Q: The target is a DUF1330 domain-containing protein from Cyanophyceae, and the binder is a nanobody. The site sets greasy patches right beside charged and polar ones. How can one binding surface satisfy both? Here are the sequences, each numbered straight along its chain.
Target: MSTIMITVGNLAENGAESLERYAQGVIPLLEQAGVKILGRYQGIEALVGEHPFDLVAVMEFPSLEAMKQFLASDAYGAMIPDRERAFKYLRTFACNTL
Starting nanobody: QVQLVESGGGSVQAGGSLRLSCAASGVTLSRTLSGWFRQAPGKQREFVAAILGAGGKTYYADSVKGRFTITRDNAKNTMYLQMDSLKPEDTAVYYCNALDFPQKAGVPSYWGQGTQVTVSS

Computed backbone of the complex, before any changes:
Amino acid sequence: MSTIMITVGNLAENGAESLERYAQGVIPLLEQAGVKILGRYQGIEALVGEHPFDLVAVMEFPSLEAMKQFLASDAYGAMIPDRERAFKYLRTFACNTL
Amino acid sequence: QVQLVESGGGSVQAGGSLRLSCAASGVTLSRTLSGWFRQAPGKQREFVAAILGAGGKTYYADSVKGRFTITRDNAKNTMYLQMDSLKPEDTAVYYCNALDFPQKAGVPSYWGQGTQVTVSS
Repeated sequence: MSTIMITVGNLAENGAESLERYAQGVIPLLEQAGVKILGRYQGIEALVGEHPFDLVAVMEFPSLEAMKQFLASDAYGAMIPDRERAFKYLRTFACNTL
Repeated sequence: QVQLVESGGGSVQAGGSLRLSCAASGVTLSRTLSGWFRQAPGKQREFVAAILGAGGKTYYADSVKGRFTITRDNAKNTMYLQMDSLKPEDTAVYYCNALDFPQKAGVPSYWGQGTQVTVSS
């Protein structure tokens, strides 16, 4: 039914301004998609494995289809240049709750 | 109500130092990505330095690395920019900024009014 999006990322050295633009553009789109923020976290260090992250977000979408539509939309697509300038590394995963 | 207030700007000779302060109210800086941007006349605003979250990871523009240091005093909810070895090209209006991460929808961004830094050759 609902689907979890987990996003992990590392901020680019000059990424702060682009992150601001990306966030401001994406917020209304998340609201329209019915997204619920479950948590936002700053990474501290890698404990197992070698890849630490700066930022972690956990969000709930109404469905996997809603999540895919959000990411494929033209409105979200317009924000991708700012996303790419903001993050030197970004991974986003669709997850079920176990 | 969120307010960011810059202070510490002024005029110095090249090679000198200044320390900027940004006092915050209505937002907790240790939960934000916060930092400094600058804008020189006739140029686009550019990133200078930032500090992220309680862990305090710092980020610097290449043009200021080794000369500028961003720090934060959590007890005073104030961040600082120590600017050493100043050059005429550092002349700009400096703005503090905080990008907040509440545990709900939204990532609000707050800006100060700016403080002038002038570096004479």

A: By matching each patch in kind. The target's helices offer greasy L19, A23 and I27 beside acidic E17 and E20. Its strands offer R40 and Q42 as hydrogen-bonding partners, with D54 and L55 close by. The starting CDR2 addresses Q42, D54 and L55, while CDR3 runs along R40 and the helices. Everything here, structures and rankings alike, is what a structure prediction model expects; none of it is measured, and real binding may differ.

Q: Trial 1 is in CDR2: G to K at position 53, K to Y at position 57 and Y to R at position 59. G53 only brushes the target's Q42. K57 packs against target D54 and forms a salt bridge with it. Y59 packs on target L11 and E13 and hydrogen-bonds to D54. What follows?

A: The variant ranks far worse, so the starting design remains the incumbent. The model no longer places the binder with confidence, so no new contacts can be read. Losing the charge match between K57 and D54 is a plausible cause, but three replacements share the blame.

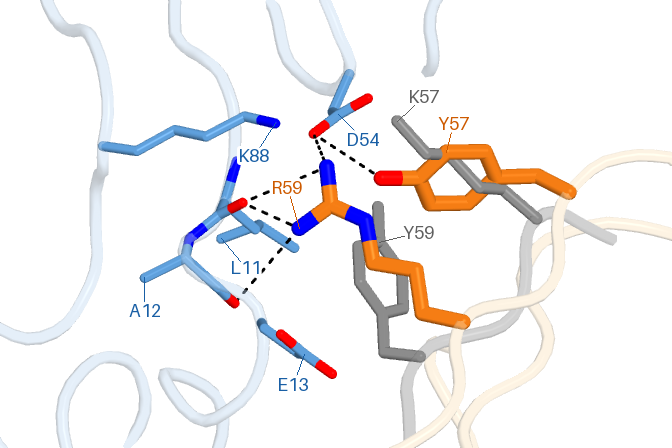
Close-up of K57Y and Y59R, with the old side chains gray, the new ones orange and target residues L11, A12, E13, D54 and K88 blue. Each close-up shows one of several predicted models, with close polar atoms joined by dashes; some don't hold up in repeat predictions, and the text doesn't count them.

Q: Trial 2 makes one CDR3 replacement, L to F at position 99. L99 packs on the target's L19 and E20. Does an aromatic ring suit this spot?

A: It ranks better and becomes the incumbent. F99 packs on target E20 and A23. Nearby, F101 gains packing on L55 and P102 on I27, though F37 loses A16. Phenylalanine probably helps by offering the helix a larger greasy surface.

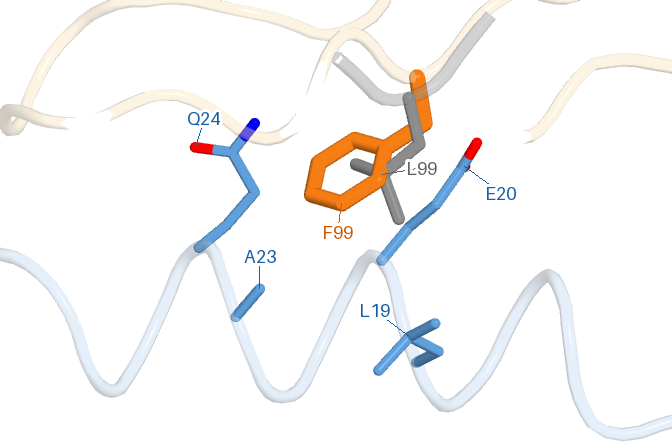
Close-up of L99F beside target residues L19, E20, A23 and Q24.

Q: Trial 3 turns to the end of CDR3, S to L at position 109. S109 just grazes target E20 and Q24. What does leucine do?

A: This one ranks worse, and the incumbent stays. L109 does pack on E20 and Q24, but F101 loses its backbone hydrogen bond to R40 and A105 its packing on P28. The contacts don't settle whether those losses explain the result.

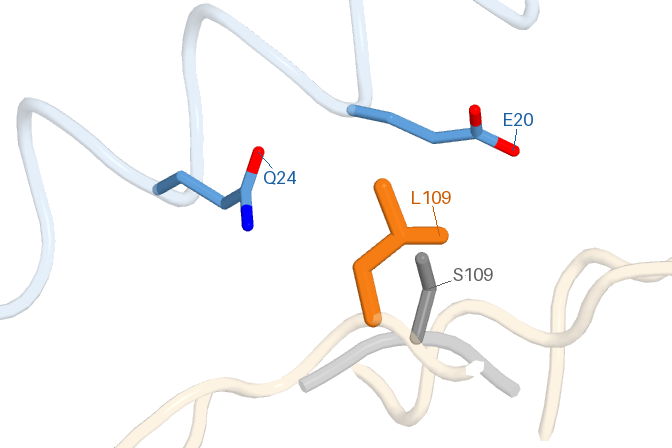
Close-up of S109L beside target residues E20 and Q24.

Q: Trial 4 spans all three loops: S to A at position 34 in CDR1, G to V at position 55 in CDR2, and Q to E at position 103 in CDR3. S34 has no steady target contact, G55 hydrogen-bonds to target Q42 through its backbone, and Q103 lightly touches I27, E31, I37 and R40. And the result?

A: The trio ranks better and is the new incumbent. V55 keeps the backbone bond and adds packing on the target's Q42 and I44. A34 and E103 touch no more than their predecessors, while S109 now packs on E20. Valine's greasy side chain plausibly suits I44, but the trial cannot assign credit among the three.

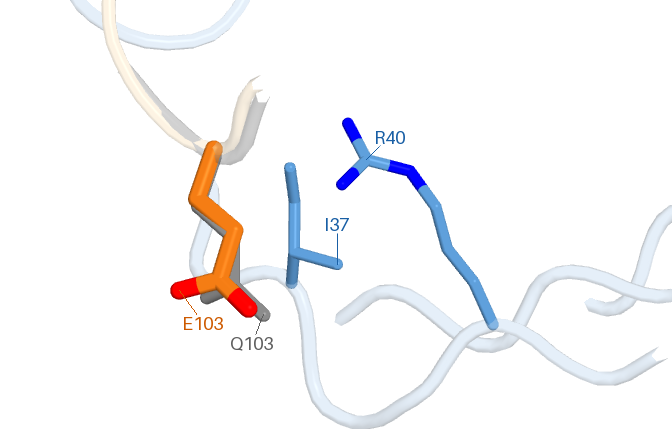
Close-up of Q103E beside target residues I37 and R40.

Q: Trial 5 combines A to I at position 54 in CDR2 with three CDR3 replacements: F to L at position 101, E to P at position 103 and G to P at position 106. A54's backbone bonds to target Q42. F101 packs on R40 and L55, with a backbone bond to R40; E103 makes only light contacts and G106 none that lasts. How does it fare?

A: It ranks worse and is set aside. I54 keeps its backbone bond, but L101 and P103 make only slight contact and P106 none. V107 gains I27, while P102 loses it and A105 loses P28 and E31. Two added prolines, which restrict the backbone, may not suit this loop, though the replacements aren't separated.

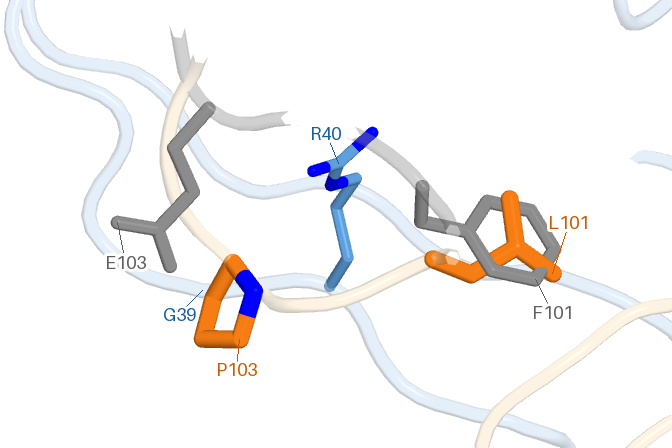
Close-up of F101L and E103P, with the old binder laid onto the new pose, beside target residues G39 and R40.

Q: Trial 6 has L to G at position 52 and K to R at position 57 in CDR2, plus N to A at position 97 in CDR3. L52 packs on target L55 and its backbone bonds to Q42. K57 has its salt bridge with D54, with target K88 close by, and N97 brushes E20. Does the interface hold?

A: No: the variant ranks far worse, and no binding pose is predicted with confidence. The incumbent is unchanged. Glycine removes the greasy side chain that met L55, a likely weakness, whereas arginine at least keeps the positive charge. The three effects remain entangled.

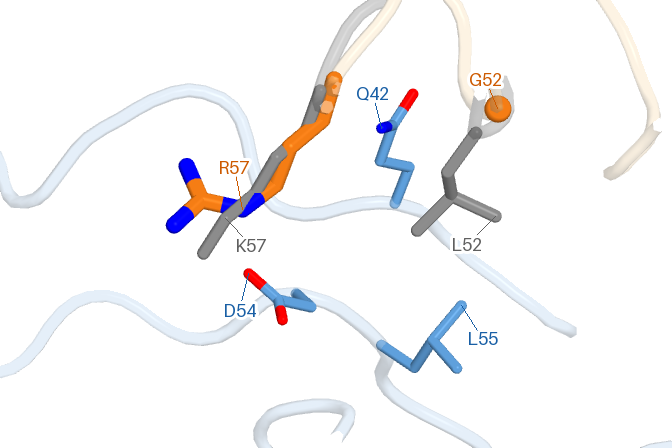
Close-up of L52G and K57R, with the variant laid onto the earlier design's pose, beside target residues Q42, D54 and L55.

Q: Trial 7 changes L to N at position 52, N to K at position 97, F to Y at position 101 and P to M at position 102. L52, N97 and F101 touch what they did before; P102 packs on target I27 and its backbone bonds to R40. Do the new side chains pay off?

A: They rank far worse together, so the incumbent stands. K97 gains a salt bridge with E20, M102 packs on R40, Y41 and Q42, and Y101 keeps L55 and its backbone bond to R40. But N52 loses both Q42 and L55, and Y60 loses E13. Polar asparagine is probably a poor match for L55, although four replacements came at once.

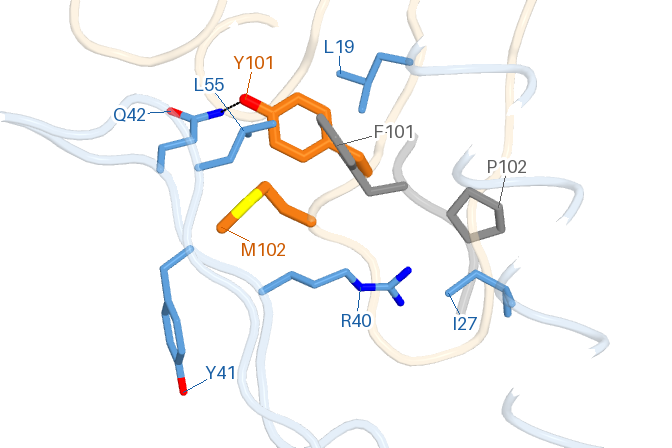
Close-up of F101Y and P102M beside target residues L19, I27, R40, Y41, Q42 and L55.

Q: Trial 8 is K to R at position 104 in CDR3, where K104 brushes the target's I27 and E31. Does the swap matter?

A: Hardly: it ranks about the same, and the incumbent is kept. R104 brushes the same two residues. Both side chains are positively charged, which probably explains why so little changes.

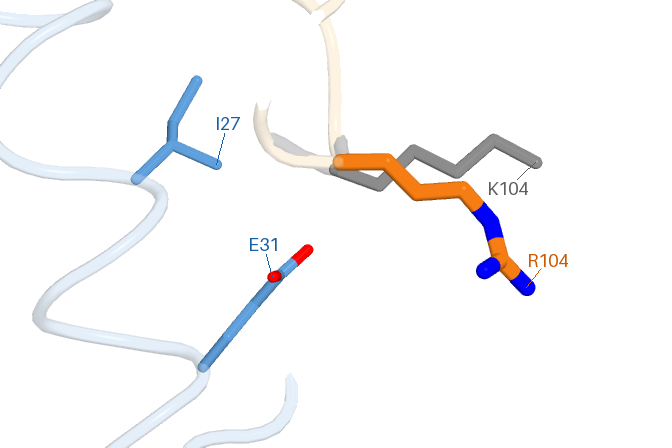
Close-up of K104R beside target residues I27 and E31.

Q: Trial 9 pairs two CDR1 replacements, T to I at position 28 and A to S at position 34, with V to G at position 55 in CDR2. Neither T28 nor A34 has a steady contact; V55 packs on target Q42 and I44 and bonds to Q42 through its backbone. What now?

A: The set ranks worse and isn't carried forward. G55 keeps the backbone bond but loses the packing, while positions 28 and 34 still lack steady contacts. That fits a useful role for valine's greasy side chain, without isolating it.

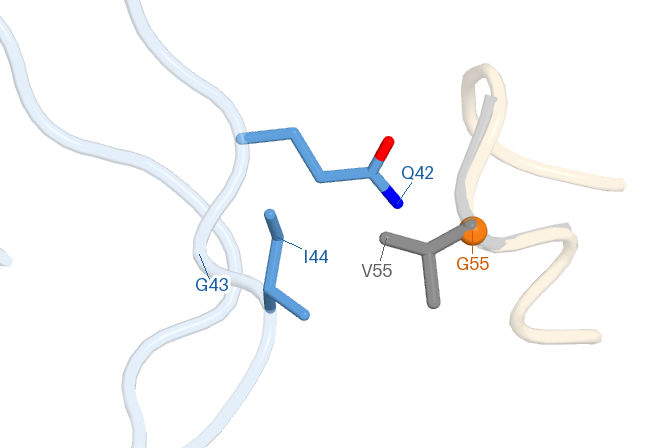
Close-up of V55G beside target residues Q42, G43 and I44.

Q: Trial 10 tests P to G at position 102 alone. P102 packs on target I27 and has its backbone bond to R40. Can glycine stand in?

A: It ranks far worse, so P102 stays in the incumbent. G102 has no steady target contact, and A105 loses P28 and E31. Glycine has no side chain to pack and makes the backbone more flexible, a likely double cost.

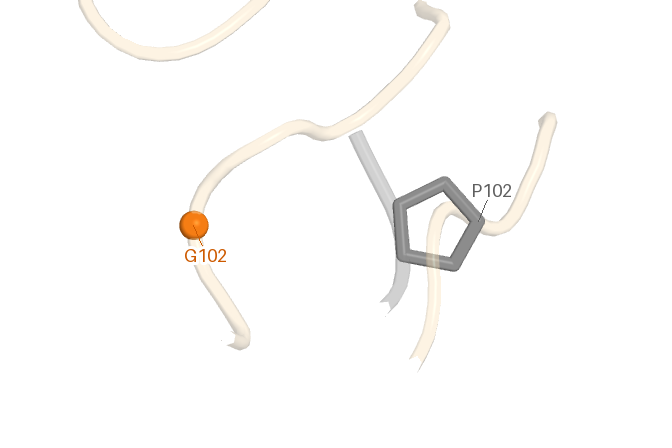
Close-up of P102G, with the old binder laid onto the new pose and no target residue close enough to be drawn.

Q: Trial 11 tries the opposite extreme there, P to F at position 102, replacing the same contacts with I27 and R40. Does bulk help?

A: It ranks worse, and the incumbent remains. F102 packs on target R40, Y41, Q42 and L55, yet F99 trades A23 for L19, and A105 again loses P28 and E31. The large ring may cost more by disturbing its neighbors than it gains.

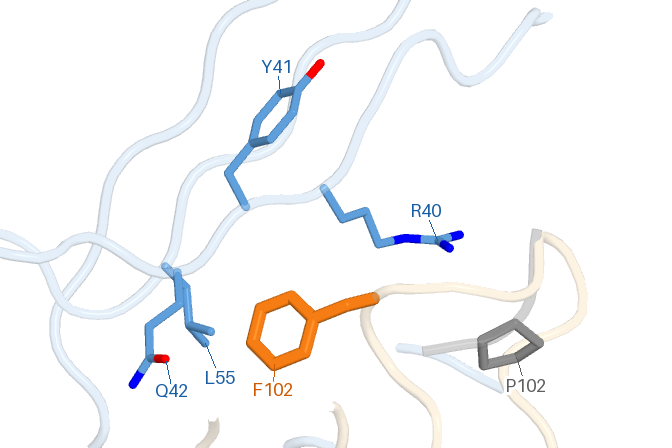
Close-up of P102F, with the old binder laid onto the new pose, beside target residues R40, Y41, Q42 and L55.

Q: Trial 12 takes one position from each loop: L to K at position 33, Y to F at position 59 and K to S at position 104. L33 packs on target L11 and A16; Y59 packs on L11 and E13 and hydrogen-bonds to D54; K104 brushes I27 and E31. How does this rank?

A: Far worse, leaving the incumbent in place. K33 gains a salt bridge with E20, but F59 has no bond to D54, K57 loses its salt bridge there, and L52 loses L55. Phenylalanine lacks tyrosine's hydroxyl, a likely part of the problem, though the other two replacements may contribute.

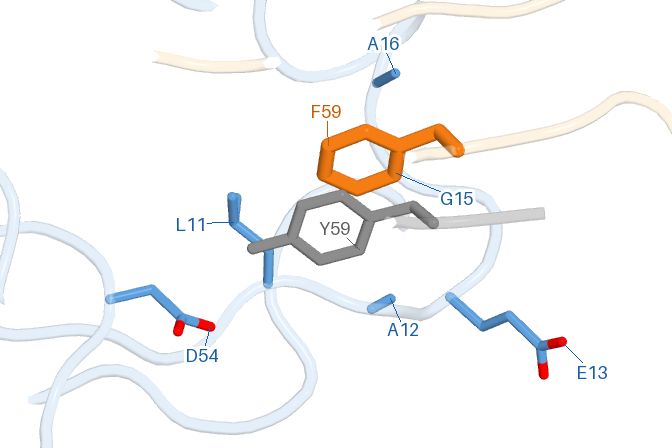
Close-up of Y59F beside target residues L11, A12, E13, G15, A16 and D54.

Q: Trial 13 is F to E at position 101. F101 packs on the target's R40 and L55 and has a backbone bond to R40. Could a negative charge pair with that arginine?

A: The prediction shows no such pairing, and the variant ranks far worse; the incumbent holds. E101 keeps only the backbone bond, while L33 loses A16 and K57 its packing on D54. A charged side chain is probably ill suited to the greasy contact with L55.

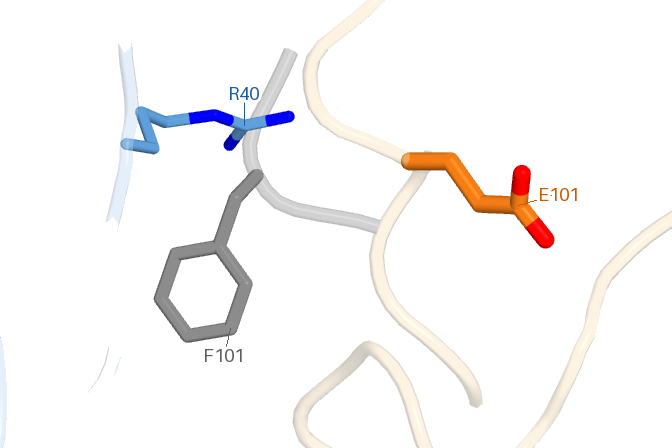
Close-up of F101E, with the old binder laid onto the new pose, beside target residue R40.

Q: Trial 14 puts leucine back, F to L at position 99. F99 packs on target E20, A23 and Q24. Does the ring still matter in this background?

A: It appears to: leucine ranks worse, so F99 stays. L99 packs on L19 and E20, and V107 gains A23 and I27, but F101 loses L55 and its bond to R40. Phenylalanine's greater greasy surface remains the likely advantage.

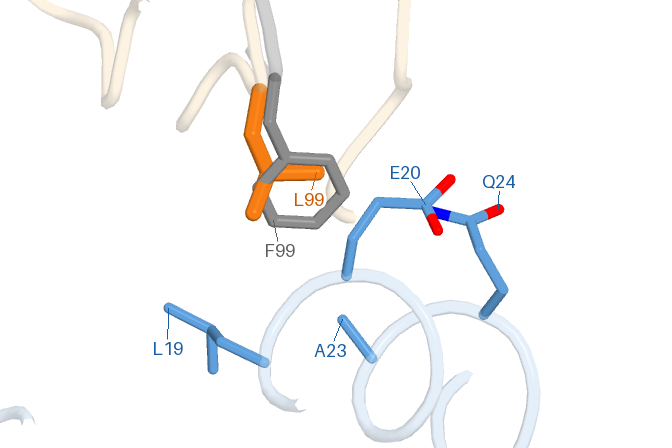
Close-up of F99L beside target residues L19, E20, A23 and Q24.

Q: Trial 15 makes four CDR3 replacements: F to M at position 101, E to Q at position 103, P to K at position 108 and S to L at position 109. F101 touches R40 and L55, E103 has only light contacts, P108 brushes Q24, and S109 packs on and hydrogen-bonds to E20. What is the net effect?

A: The group ranks better and becomes the incumbent. Q103 now packs on target G39 and Y41, hydrogen-bonds to Y41 and pairs backbone to backbone with R40. L109 packs on E20 and Q24, N97 bonds to E20, and K104 packs on L38. M101 merely brushes R40, and K108 has no steady contact. Glutamine's neutral, hydrogen-bonding side chain may suit this strand, but credit belongs to the group.

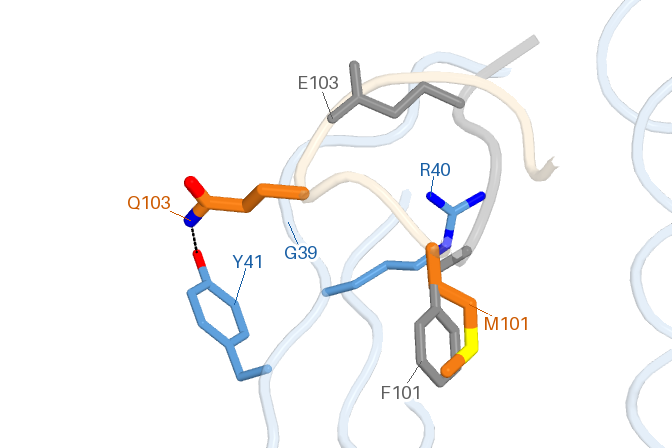
Close-up of F101M and E103Q, with the old binder laid onto the new pose, beside target residues G39, R40 and Y41.

Q: Trial 16 changes V to Q at position 55, Y to D at position 59 and M to E at position 101. V55 packs on target Q42 and I44, Y59 packs on L11 and E13 and bonds to D54, and M101 brushes R40. Does the interface tolerate this?

A: It ranks far worse, with no confident placement of the binder, and the incumbent is retained. D59 would bring negative charge toward the target's acidic E13 and D54, a likely source of repulsion, but the trial doesn't isolate it.

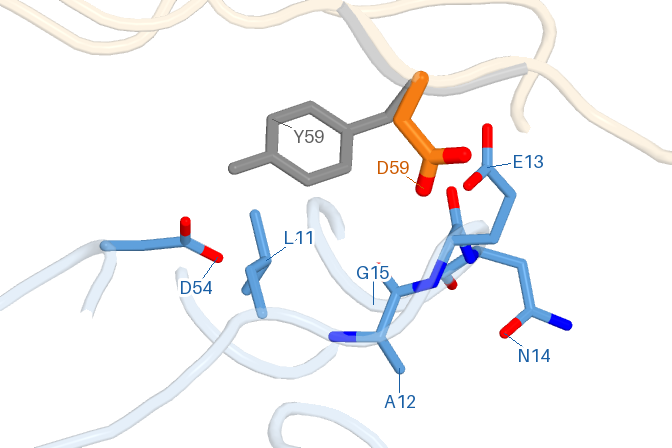
Close-up of Y59D, with the variant laid onto the earlier design's pose, beside target residues L11, A12, E13, N14, G15 and D54.

Q: Which design is best overall?

A: The one from trial 15, which ranks far better than the start and has a confidently predicted interface.
Final nanobody: QVQLVESGGGSVQAGGSLRLSCAASGVTLSRTLAGWFRQAPGKQREFVAAILGAVGKTYYADSVKGRFTITRDNAKNTMYLQMDSLKPEDTAVYYCNAFDMPQKAGVKLYWGQGTQVTVSS

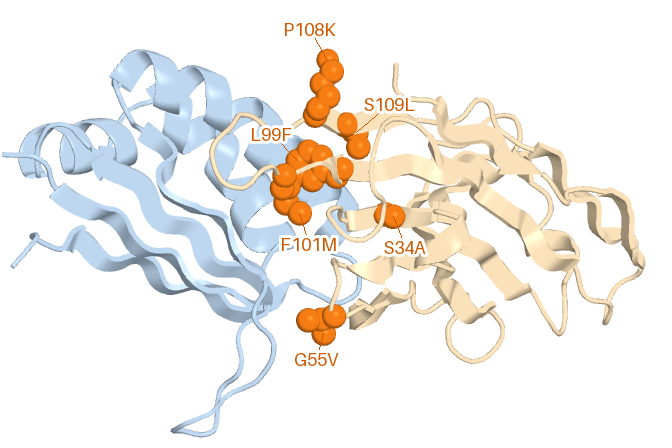
The whole final complex, with the target pale blue, the binder pale orange and the side chains that differ from the start shown as orange spheres.

Q: What, then, does this target want from a binder?

A: The predictions favor a greasy aromatic at position 99, against the helix residues E20, A23 and Q24; phenylalanine outranks leucine in both direct comparisons. They also favor proline at 102, since glycine and phenylalanine each rank worse alone. At 101, avoid glutamate; methionine is acceptable in the final combination, even with little contact.

Other lessons are less certain because replacements came together. In CDR2, keep greasy L52 near L55, K57 paired with D54, and Y59 for both its packing and its hydrogen bond. Valine at 55 looks useful against I44. L33 suits L11 and A16, and lysine there ranks poorly in company. Glutamine at 103 fits the strand around R40 and Y41, while proline there appears only in a losing group. Position 104 accepts lysine or arginine. Leucine at 109 depends on its setting: worse alone in an earlier design, but part of the best one. Above all, a new contact is no guarantee of a better ranking if established ones are lost.